# How an antibody Fv meets the tail of a DUF1871 protein: a residue-by-residue walk

The residue to look at first is a tyrosine, second to last in the target chain. It sits beside another tyrosine and just before a terminal arginine, so the site ends in an exposed, aromatic, partly charged tail. Around it lie a helix carrying both lysine and aspartate, and a loop rich in glutamate and asparagine.

The target is a DUF1871 domain-containing protein from Paenibacillaceae; the binder is an antibody Fv. Nothing here was measured on a bench: the structures and the effects of every mutation are computed predictions.

Target: MNRELFTLVKKIINEWDPSGLLAIHCPEDEYHSEINEIIIYLESQENLKDDELGNYIYKIFKEYLEEQFNETREKSIEISQRIIKEINDETYYR

Starting Fv, heavy then light chain: VH: EVQLVQSGAEVKKPGASVKVSCEASGYNFIYYALNWVRQATGQGPEWMGWMNLKSGRTGYAQKFQGRVTLTGDTSISTAYMELSSLRSEDTAVYYCARGIRIILSDGPQGLGLWGRGTLVTVSS VL: DIVMTQSPSILSASVGDRVTITCRASQTVLDRIAWYQQKPAEAPKLLIYKYNILRSGVPSRFSGSGSGTEFTLTISSLQPDDFGIYYCQQSLDLPWNFGQGTKVEIK

H: and L: mark the binder's heavy and light chains; residues without a prefix belong to the target. Numbers simply count along each chain, not by an antibody scheme. Each mutant was compared with the incumbent, the best design up to that point.

## H:Tyr32 and the Glu46–Leu48 loop

The first mutant combined H:Tyr32→Asp, L:Leu92→Met and L:Leu94→Phe. In the starting design, the H:Tyr32 side chain hydrogen-bonded to the backbone of Glu46 and Leu48, while the two light-chain leucines had no lasting contact with the target. Predicted binding was weaker, and the starting design stayed the incumbent. The mutant's modelled placement was too uncertain to read new contacts from. One plausible cost was the aspartate's negative charge close to Glu46, though the three mutations were never separated.

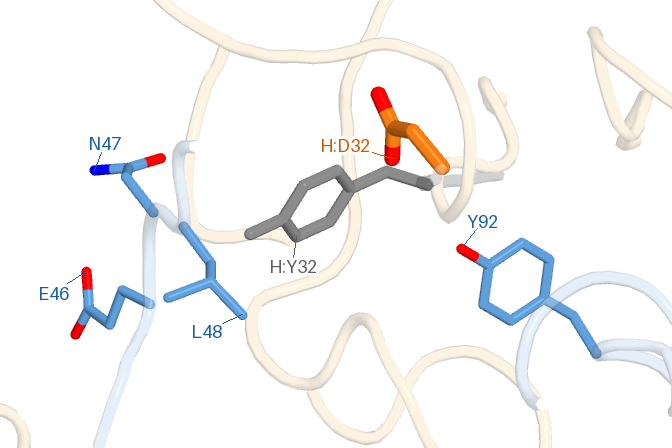
Close-up of H:Tyr32→Asp, old side chain gray and new one orange, with target residues Glu46, Asn47, Leu48 and Tyr92 in blue. Throughout, dashed lines are the polar contacts of just the one model drawn; the text goes by what most predictions agree on, which may be fewer bonds.

The second mutant kept an aromatic ring at the same position with H:Tyr32→Trp, and added H:Ser105→Asn and H:Gly107→Val. H:Ser105 had hydrogen-bonded to Glu4, and H:Gly107 only grazed Tyr92. This mutant was also predicted to destabilize the complex, so the incumbent stood. Again there was no reliable pose to inspect. Tryptophan lacks tyrosine's hydroxyl, which may have cost the bonds to the loop backbone, but the other two mutations could equally be to blame.

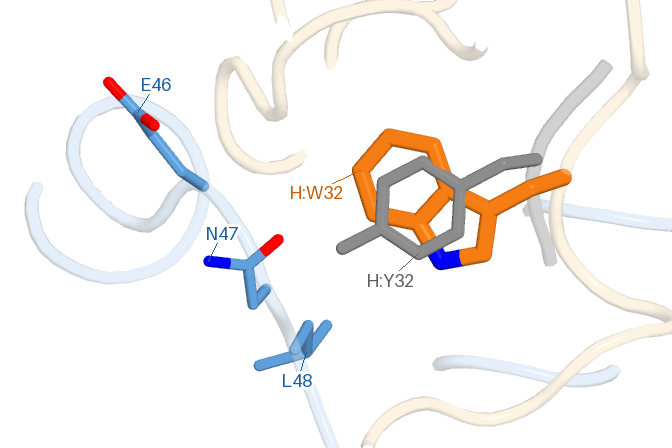
Close-up of H:Tyr32→Trp laid onto the earlier design's pose, with target residues Glu46, Asn47 and Leu48.

## H:33 and the tail tyrosine

H:Ala33→Val came alone. The alanine rested against Tyr93 and hydrogen-bonded to it through its own backbone. The mutation was computed to be highly favorable, and this mutant became the incumbent. Oddly, the valine itself had no lasting target contact. The gains appeared nearby: H:Asn52 hydrogen-bonded to Asp89, H:Lys54 reached the backbone of Ile84, and H:Ile103 lay against Asp89, while H:Ile102 let go of Ile87. The contacts don't show why one valine should matter so much.

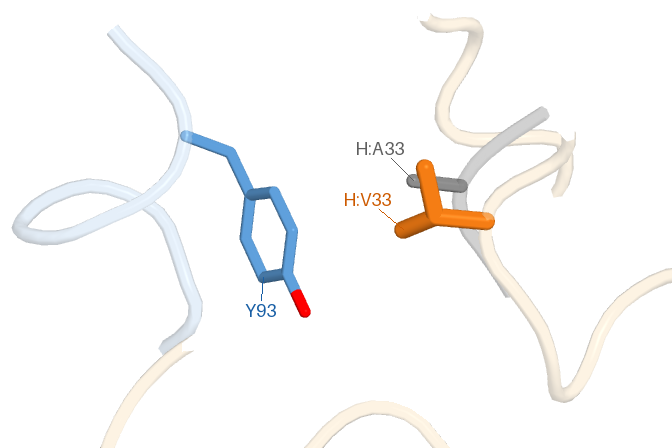
Close-up of H:Ala33→Val, with target residue Tyr93.

The following mutant tried H:Val33→Tyr with H:Ser105→Asn and H:Asp106→Leu. In the incumbent, H:Ser105 hydrogen-bonded to Asn2 and lay against Glu4; H:Asp106 leaned on Asn2, with its negative charge close to that of Glu43. The trio came out far behind in the prediction and was dropped. H:Tyr33 did stack against Tyr93, and H:Asn105 hydrogen-bonded to Glu4 and Glu90, but H:Leu106 made only glancing contact with Tyr92 and Tyr93. H:Asn52 and H:Ile103 both lost Asp89. The new contacts evidently did not compensate, and no single mutation can be blamed.

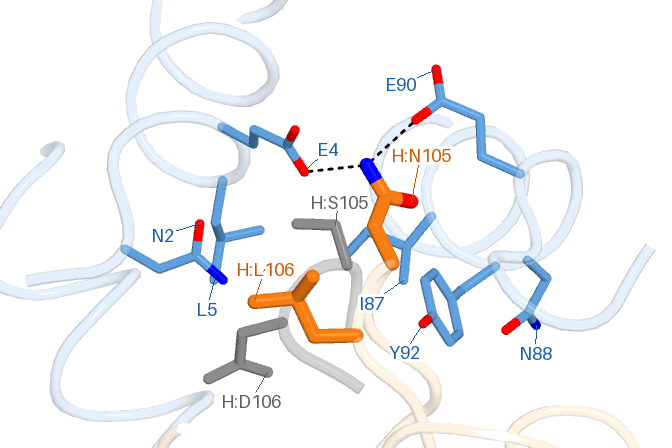
Close-up of H:Ser105→Asn and H:Asp106→Leu, with target residues Asn2, Glu4, Leu5, Ile87, Asn88, Glu90 and Tyr92.

## Basic side chains and the Glu43–Lys49 stretch

Next came H:Tyr27→Asn, H:Arg98→Tyr and H:Arg101→Tyr. H:Tyr27 had rested on Asn47; H:Arg98 had hydrogen-bonded to Asn47 and to the backbone of Glu46; H:Arg101 only brushed Glu43, Gln45 and Glu46. Predicted binding was much weaker, and the incumbent remained. No dependable pose was available. The likeliest reason is the loss of two positive charges beside an acidic stretch, although H:Tyr27→Asn may have contributed.

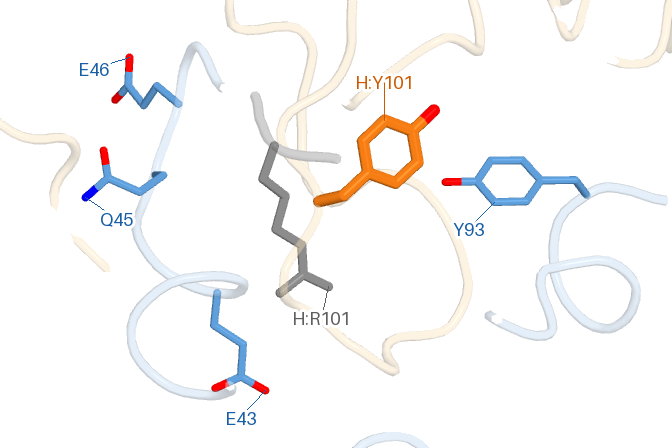
Close-up of H:Arg101→Tyr laid onto the earlier design's pose, with target residues Glu43, Gln45, Glu46 and Tyr93.

Another triple mutant carried H:Gly26→Arg, H:Asn28→Phe and H:Ile100→Leu. H:Gly26 had lightly touched Asn47 and Lys49, H:Asn28 had shared a backbone-to-backbone hydrogen bond with Leu48 and lain against Lys49, and H:Ile100 had covered Glu46. The combination was predicted to destabilize the complex strongly, and was not kept. The model again gave no trustworthy placement. An arginine introduced near Lys49 may have caused charge repulsion, but the mutations were not tested apart here.

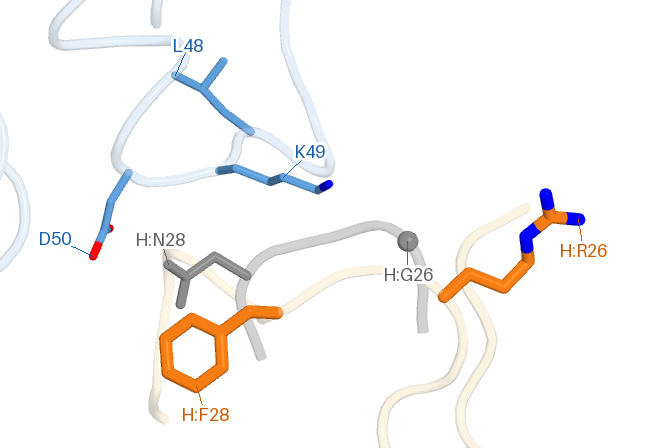
Close-up of H:Asn28→Phe and H:Gly26→Arg, with target residues Leu48, Lys49 and Asp50.

On the light chain, L:Arg55→Lys was tried by itself. The arginine had formed a salt bridge with Glu46 and also lain against it. The lysine was computed to be unfavorable, so the arginine stayed. The salt bridge survived and L:Ser56 even gained a hydrogen bond to Glu46, but the packing was gone. Since the charge was unchanged, arginine's larger head group probably made the difference.

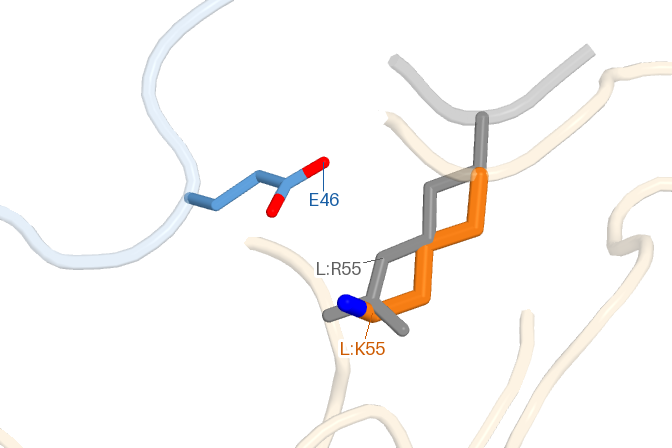
Close-up of L:Arg55→Lys, with target residue Glu46.

## The tip of the third heavy loop

This mutant joined H:Tyr31→Trp, H:Ser105→Pro and H:Asp106→Ser. H:Tyr31 had nestled against Leu48 and Ile84; the other two had the contacts with Asn2, Glu4 and Glu43 described earlier. The trio came out ahead in the prediction and became the new incumbent. H:Trp31 extended its contact to Lys49, H:Pro105 sat against Glu4 and Leu5, and H:Ser106 kept Asn2 while hydrogen-bonding to Glu43. Replacing an aspartate that faced a glutamate probably helped, but the credit can't be divided among the three.

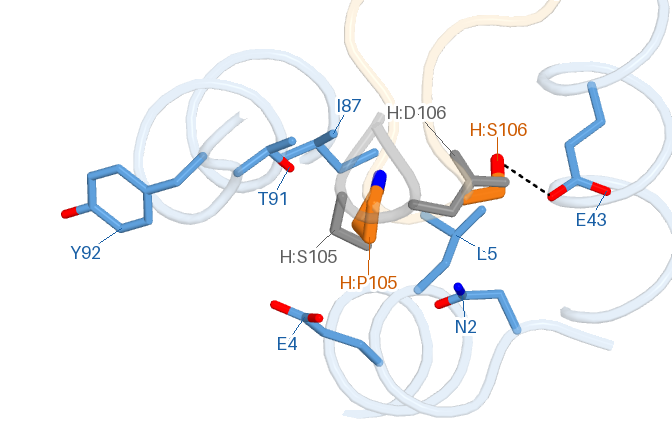
Close-up of H:Ser105→Pro and H:Asp106→Ser, with target residues Asn2, Glu4, Leu5, Glu43, Ile87, Thr91 and Tyr92.

H:Gly107→Asp was then tested alone. The glycine had made only slight contact with Tyr93. Adding the aspartate was predicted to be strongly destabilizing, and the glycine was retained. The new side chain merely grazed Asn2. H:Pro105 and H:Ser106 picked up hydrogen bonds to Asn2 and Glu4, yet H:Lys54 lost its salt bridge with Asp89 and H:Arg57 its packing on Tyr92. A further negative charge in a neighborhood holding Glu4 and Glu43 was probably unwelcome.

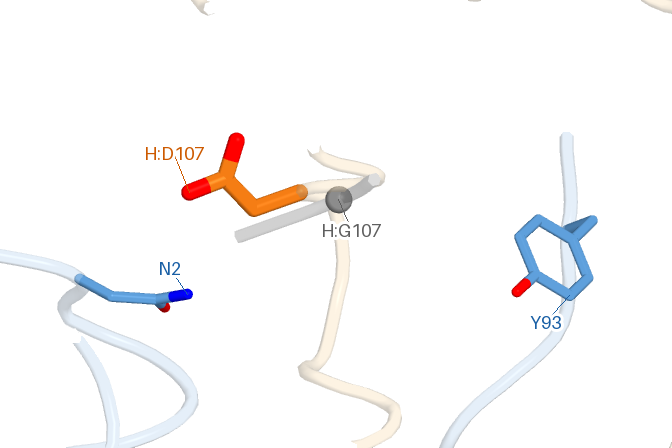
Close-up of H:Gly107→Asp, with target residues Asn2 and Tyr93.

## The Ile84–Tyr92 stretch

H:Ile30→Val was a small change at a residue whose backbone hydrogen-bonded to Asn88. The prediction was essentially unchanged, and the incumbent was kept. The valine only skimmed Asn88, and H:Lys54 lost its salt bridge with Asp89. Those losses would suggest a penalty, but none was predicted; the two side chains are similarly nonpolar.

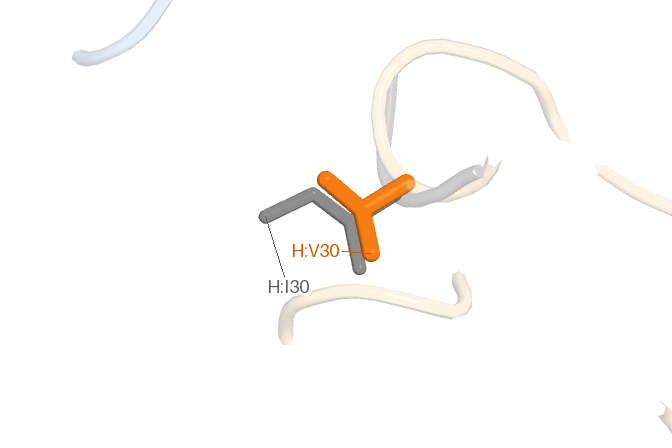
Close-up of H:Ile30→Val, with no target residue close enough to be drawn.

H:Lys54→Gln addressed a mixed environment: the lysine bridged to Asp89 and lay on Asn88, but its charge was also close to that of Lys85. Predicted binding was stronger, and the glutamine mutant took over as incumbent. H:Gln54 hydrogen-bonded to Asp89 and to the backbone of Lys85, and still covered Asn88. A neutral, polar side chain could plausibly satisfy both neighbors without repelling the lysine.

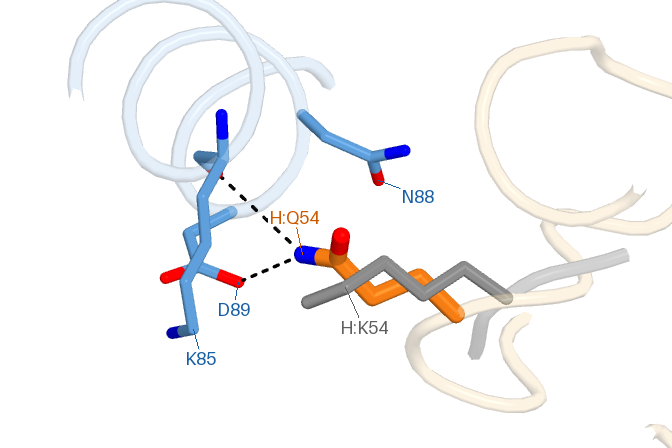
Close-up of H:Lys54→Gln, with target residues Lys85, Asn88 and Asp89.

With H:Arg57→Trp, an arginine resting on Tyr92 gave way to a large aromatic ring. The two designs were predicted to bind about equally well, so the arginine stayed. Tryptophan covered both Thr91 and Tyr92, while H:Leu104 lost Leu5. Either side chain is large enough to cover Tyr92, which may be why little changed.

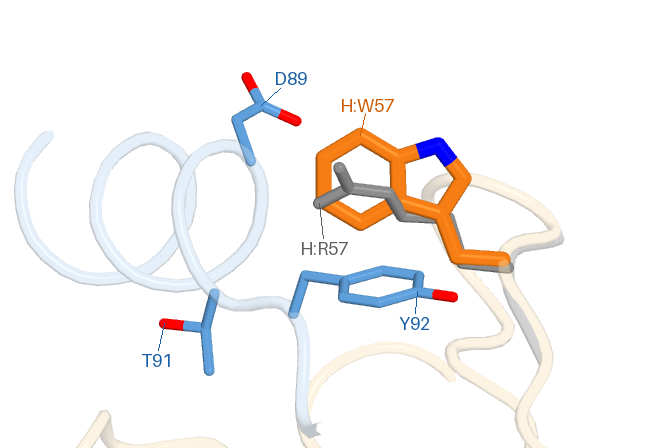
Close-up of H:Arg57→Trp, with target residues Asp89, Thr91 and Tyr92.

H:Trp31→Leu tested the tryptophan that touched Leu48, Lys49 and Ile84. The leucine was predicted to destabilize the complex, and the tryptophan was kept. Leucine still reached Leu48 and Ile84 but not Lys49, and H:Gln54 exchanged its bond to Asp89 for one to Asn88. The smaller, non-aromatic side chain probably covered too little.

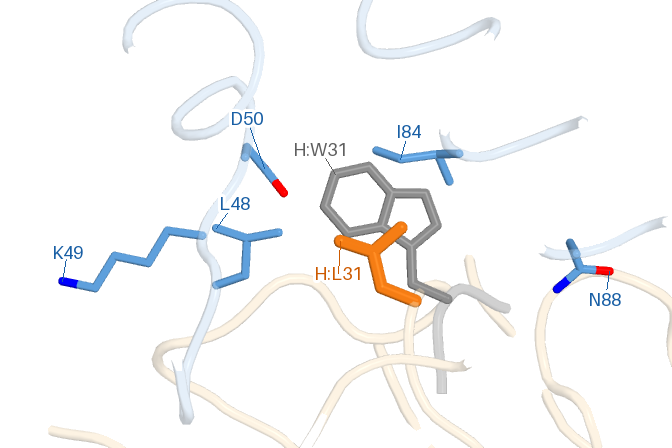
Close-up of H:Trp31→Leu, with target residues Leu48, Lys49, Asp50, Ile84 and Asn88.

## The Glu43–Asn47 stretch and the tail arginine

The next mutant held H:Arg98→Gln, H:Arg101→Lys and L:Leu94→Arg. H:Arg98 hydrogen-bonded to Asn47; H:Arg101 bonded to the backbone of Glu43 and Ser44 and lay along Glu43 to Gln45; L:Leu94 now covered Tyr93 and Arg94 and shared a backbone-to-backbone hydrogen bond with Arg94. Predicted binding fell sharply, and the incumbent held. No pose was firm enough to interpret. Placing an arginine against Arg94 may have been one problem, but the three effects can't be separated.

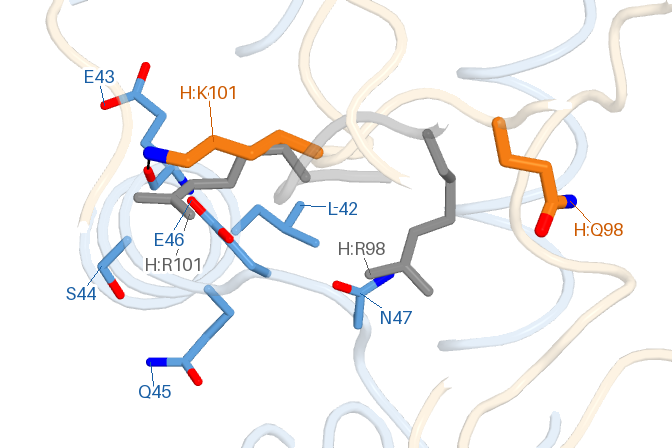
Close-up of H:Arg101→Lys and H:Arg98→Gln, with target residues Leu42, Glu43, Ser44, Gln45, Glu46 and Asn47.

H:Arg98→Lys then appeared with H:Ile30→Pro and L:Asp93→Ser; L:Asp93 had only lightly touched Arg94. This trio came out level with the incumbent, which was retained. H:Lys98 hydrogen-bonded to Asn47 and to the backbone of Glu46, and L:Ser93 touched Arg94 as lightly as before. H:Gln54 lost Asp89, while H:Asn28 gained contacts with Leu48, Lys49 and Asp50. Keeping a positive charge at H:98 probably helped preserve the interface.

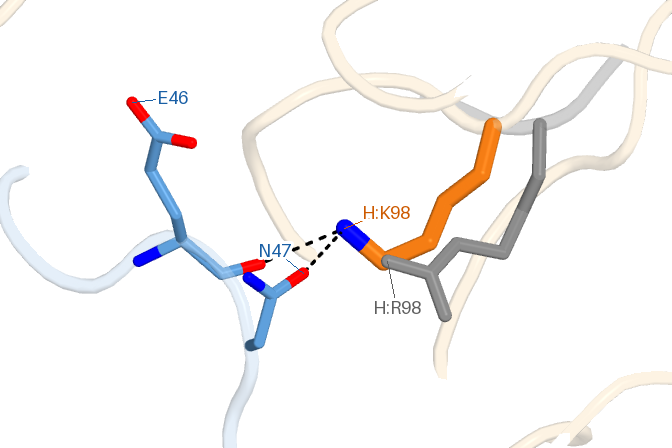
Close-up of H:Arg98→Lys, with target residues Glu46 and Asn47.

H:Ile100→Leu was finally examined on its own. The isoleucine covered Glu46 and shared a backbone-to-backbone hydrogen bond with Asn47. The swap was predicted to be neutral, and isoleucine stayed. Leucine kept Glu46 but lost the bond to Asn47. The two side chains are equally nonpolar and similar in size, which fits the result.

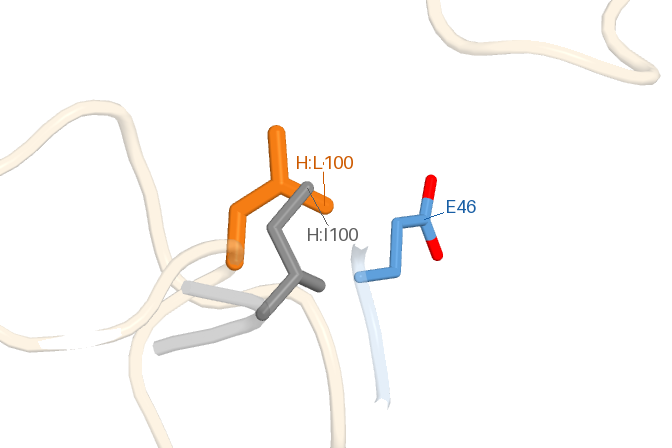
Close-up of H:Ile100→Leu, with target residue Glu46.

## The best design and what this target wants

The H:Lys54→Gln mutant remained the best. It carried H:Trp31, H:Val33, H:Gln54, H:Pro105 and H:Ser106, and its predicted binding was far stronger than the starting design's.

Best design: VH: EVQLVQSGAEVKKPGASVKVSCEASGYNFIWYVLNWVRQATGQGPEWMGWMNLQSGRTGYAQKFQGRVTLTGDTSISTAYMELSSLRSEDTAVYYCARGIRIILPSGPQGLGLWGRGTLVTVSS VL: DIVMTQSPSILSASVGDRVTITCRASQTVLDRIAWYQQKPAEAPKLLIYKYNILRSGVPSRFSGSGSGTEFTLTISSLQPDDFGIYYCQQSLDLPWNFGQGTKVEIK

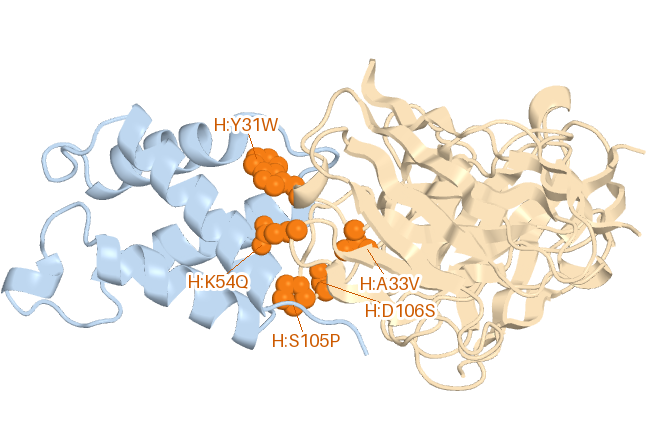
The whole final complex, target pale blue and binder pale orange, with the side chains that differ from the start shown as orange spheres.

Taken together, the predictions favored a large aromatic side chain at H:31, over Leu48, Lys49 and Ile84; leucine was too little. They favored valine at H:33 over alanine, for reasons the contacts leave open; tyrosine there failed only in company. At H:54, a neutral hydrogen-bonding side chain suited the Lys85–Asp89 pair better than a positive one.

Facing Glu43 to Asn47, they favored basic side chains: arginine rather than lysine at L:55, and probably either at H:98. H:Arg101 is best left alone, though it was only changed alongside others. H:Tyr32 also looks worth keeping, with the same reservation.

Near Glu4 and Glu43, added negative charge is best avoided, most clearly at H:107, where glycine was favored over aspartate. Proline at H:105 and serine at H:106 belonged to a successful trio, so their separate worth is unknown. L:Leu94 suited Tyr93 and Arg94, and replacing it never helped, though it was never tested alone. H:30, H:57 and H:100 tolerated the conservative or bulky swaps tried, making them the freer positions.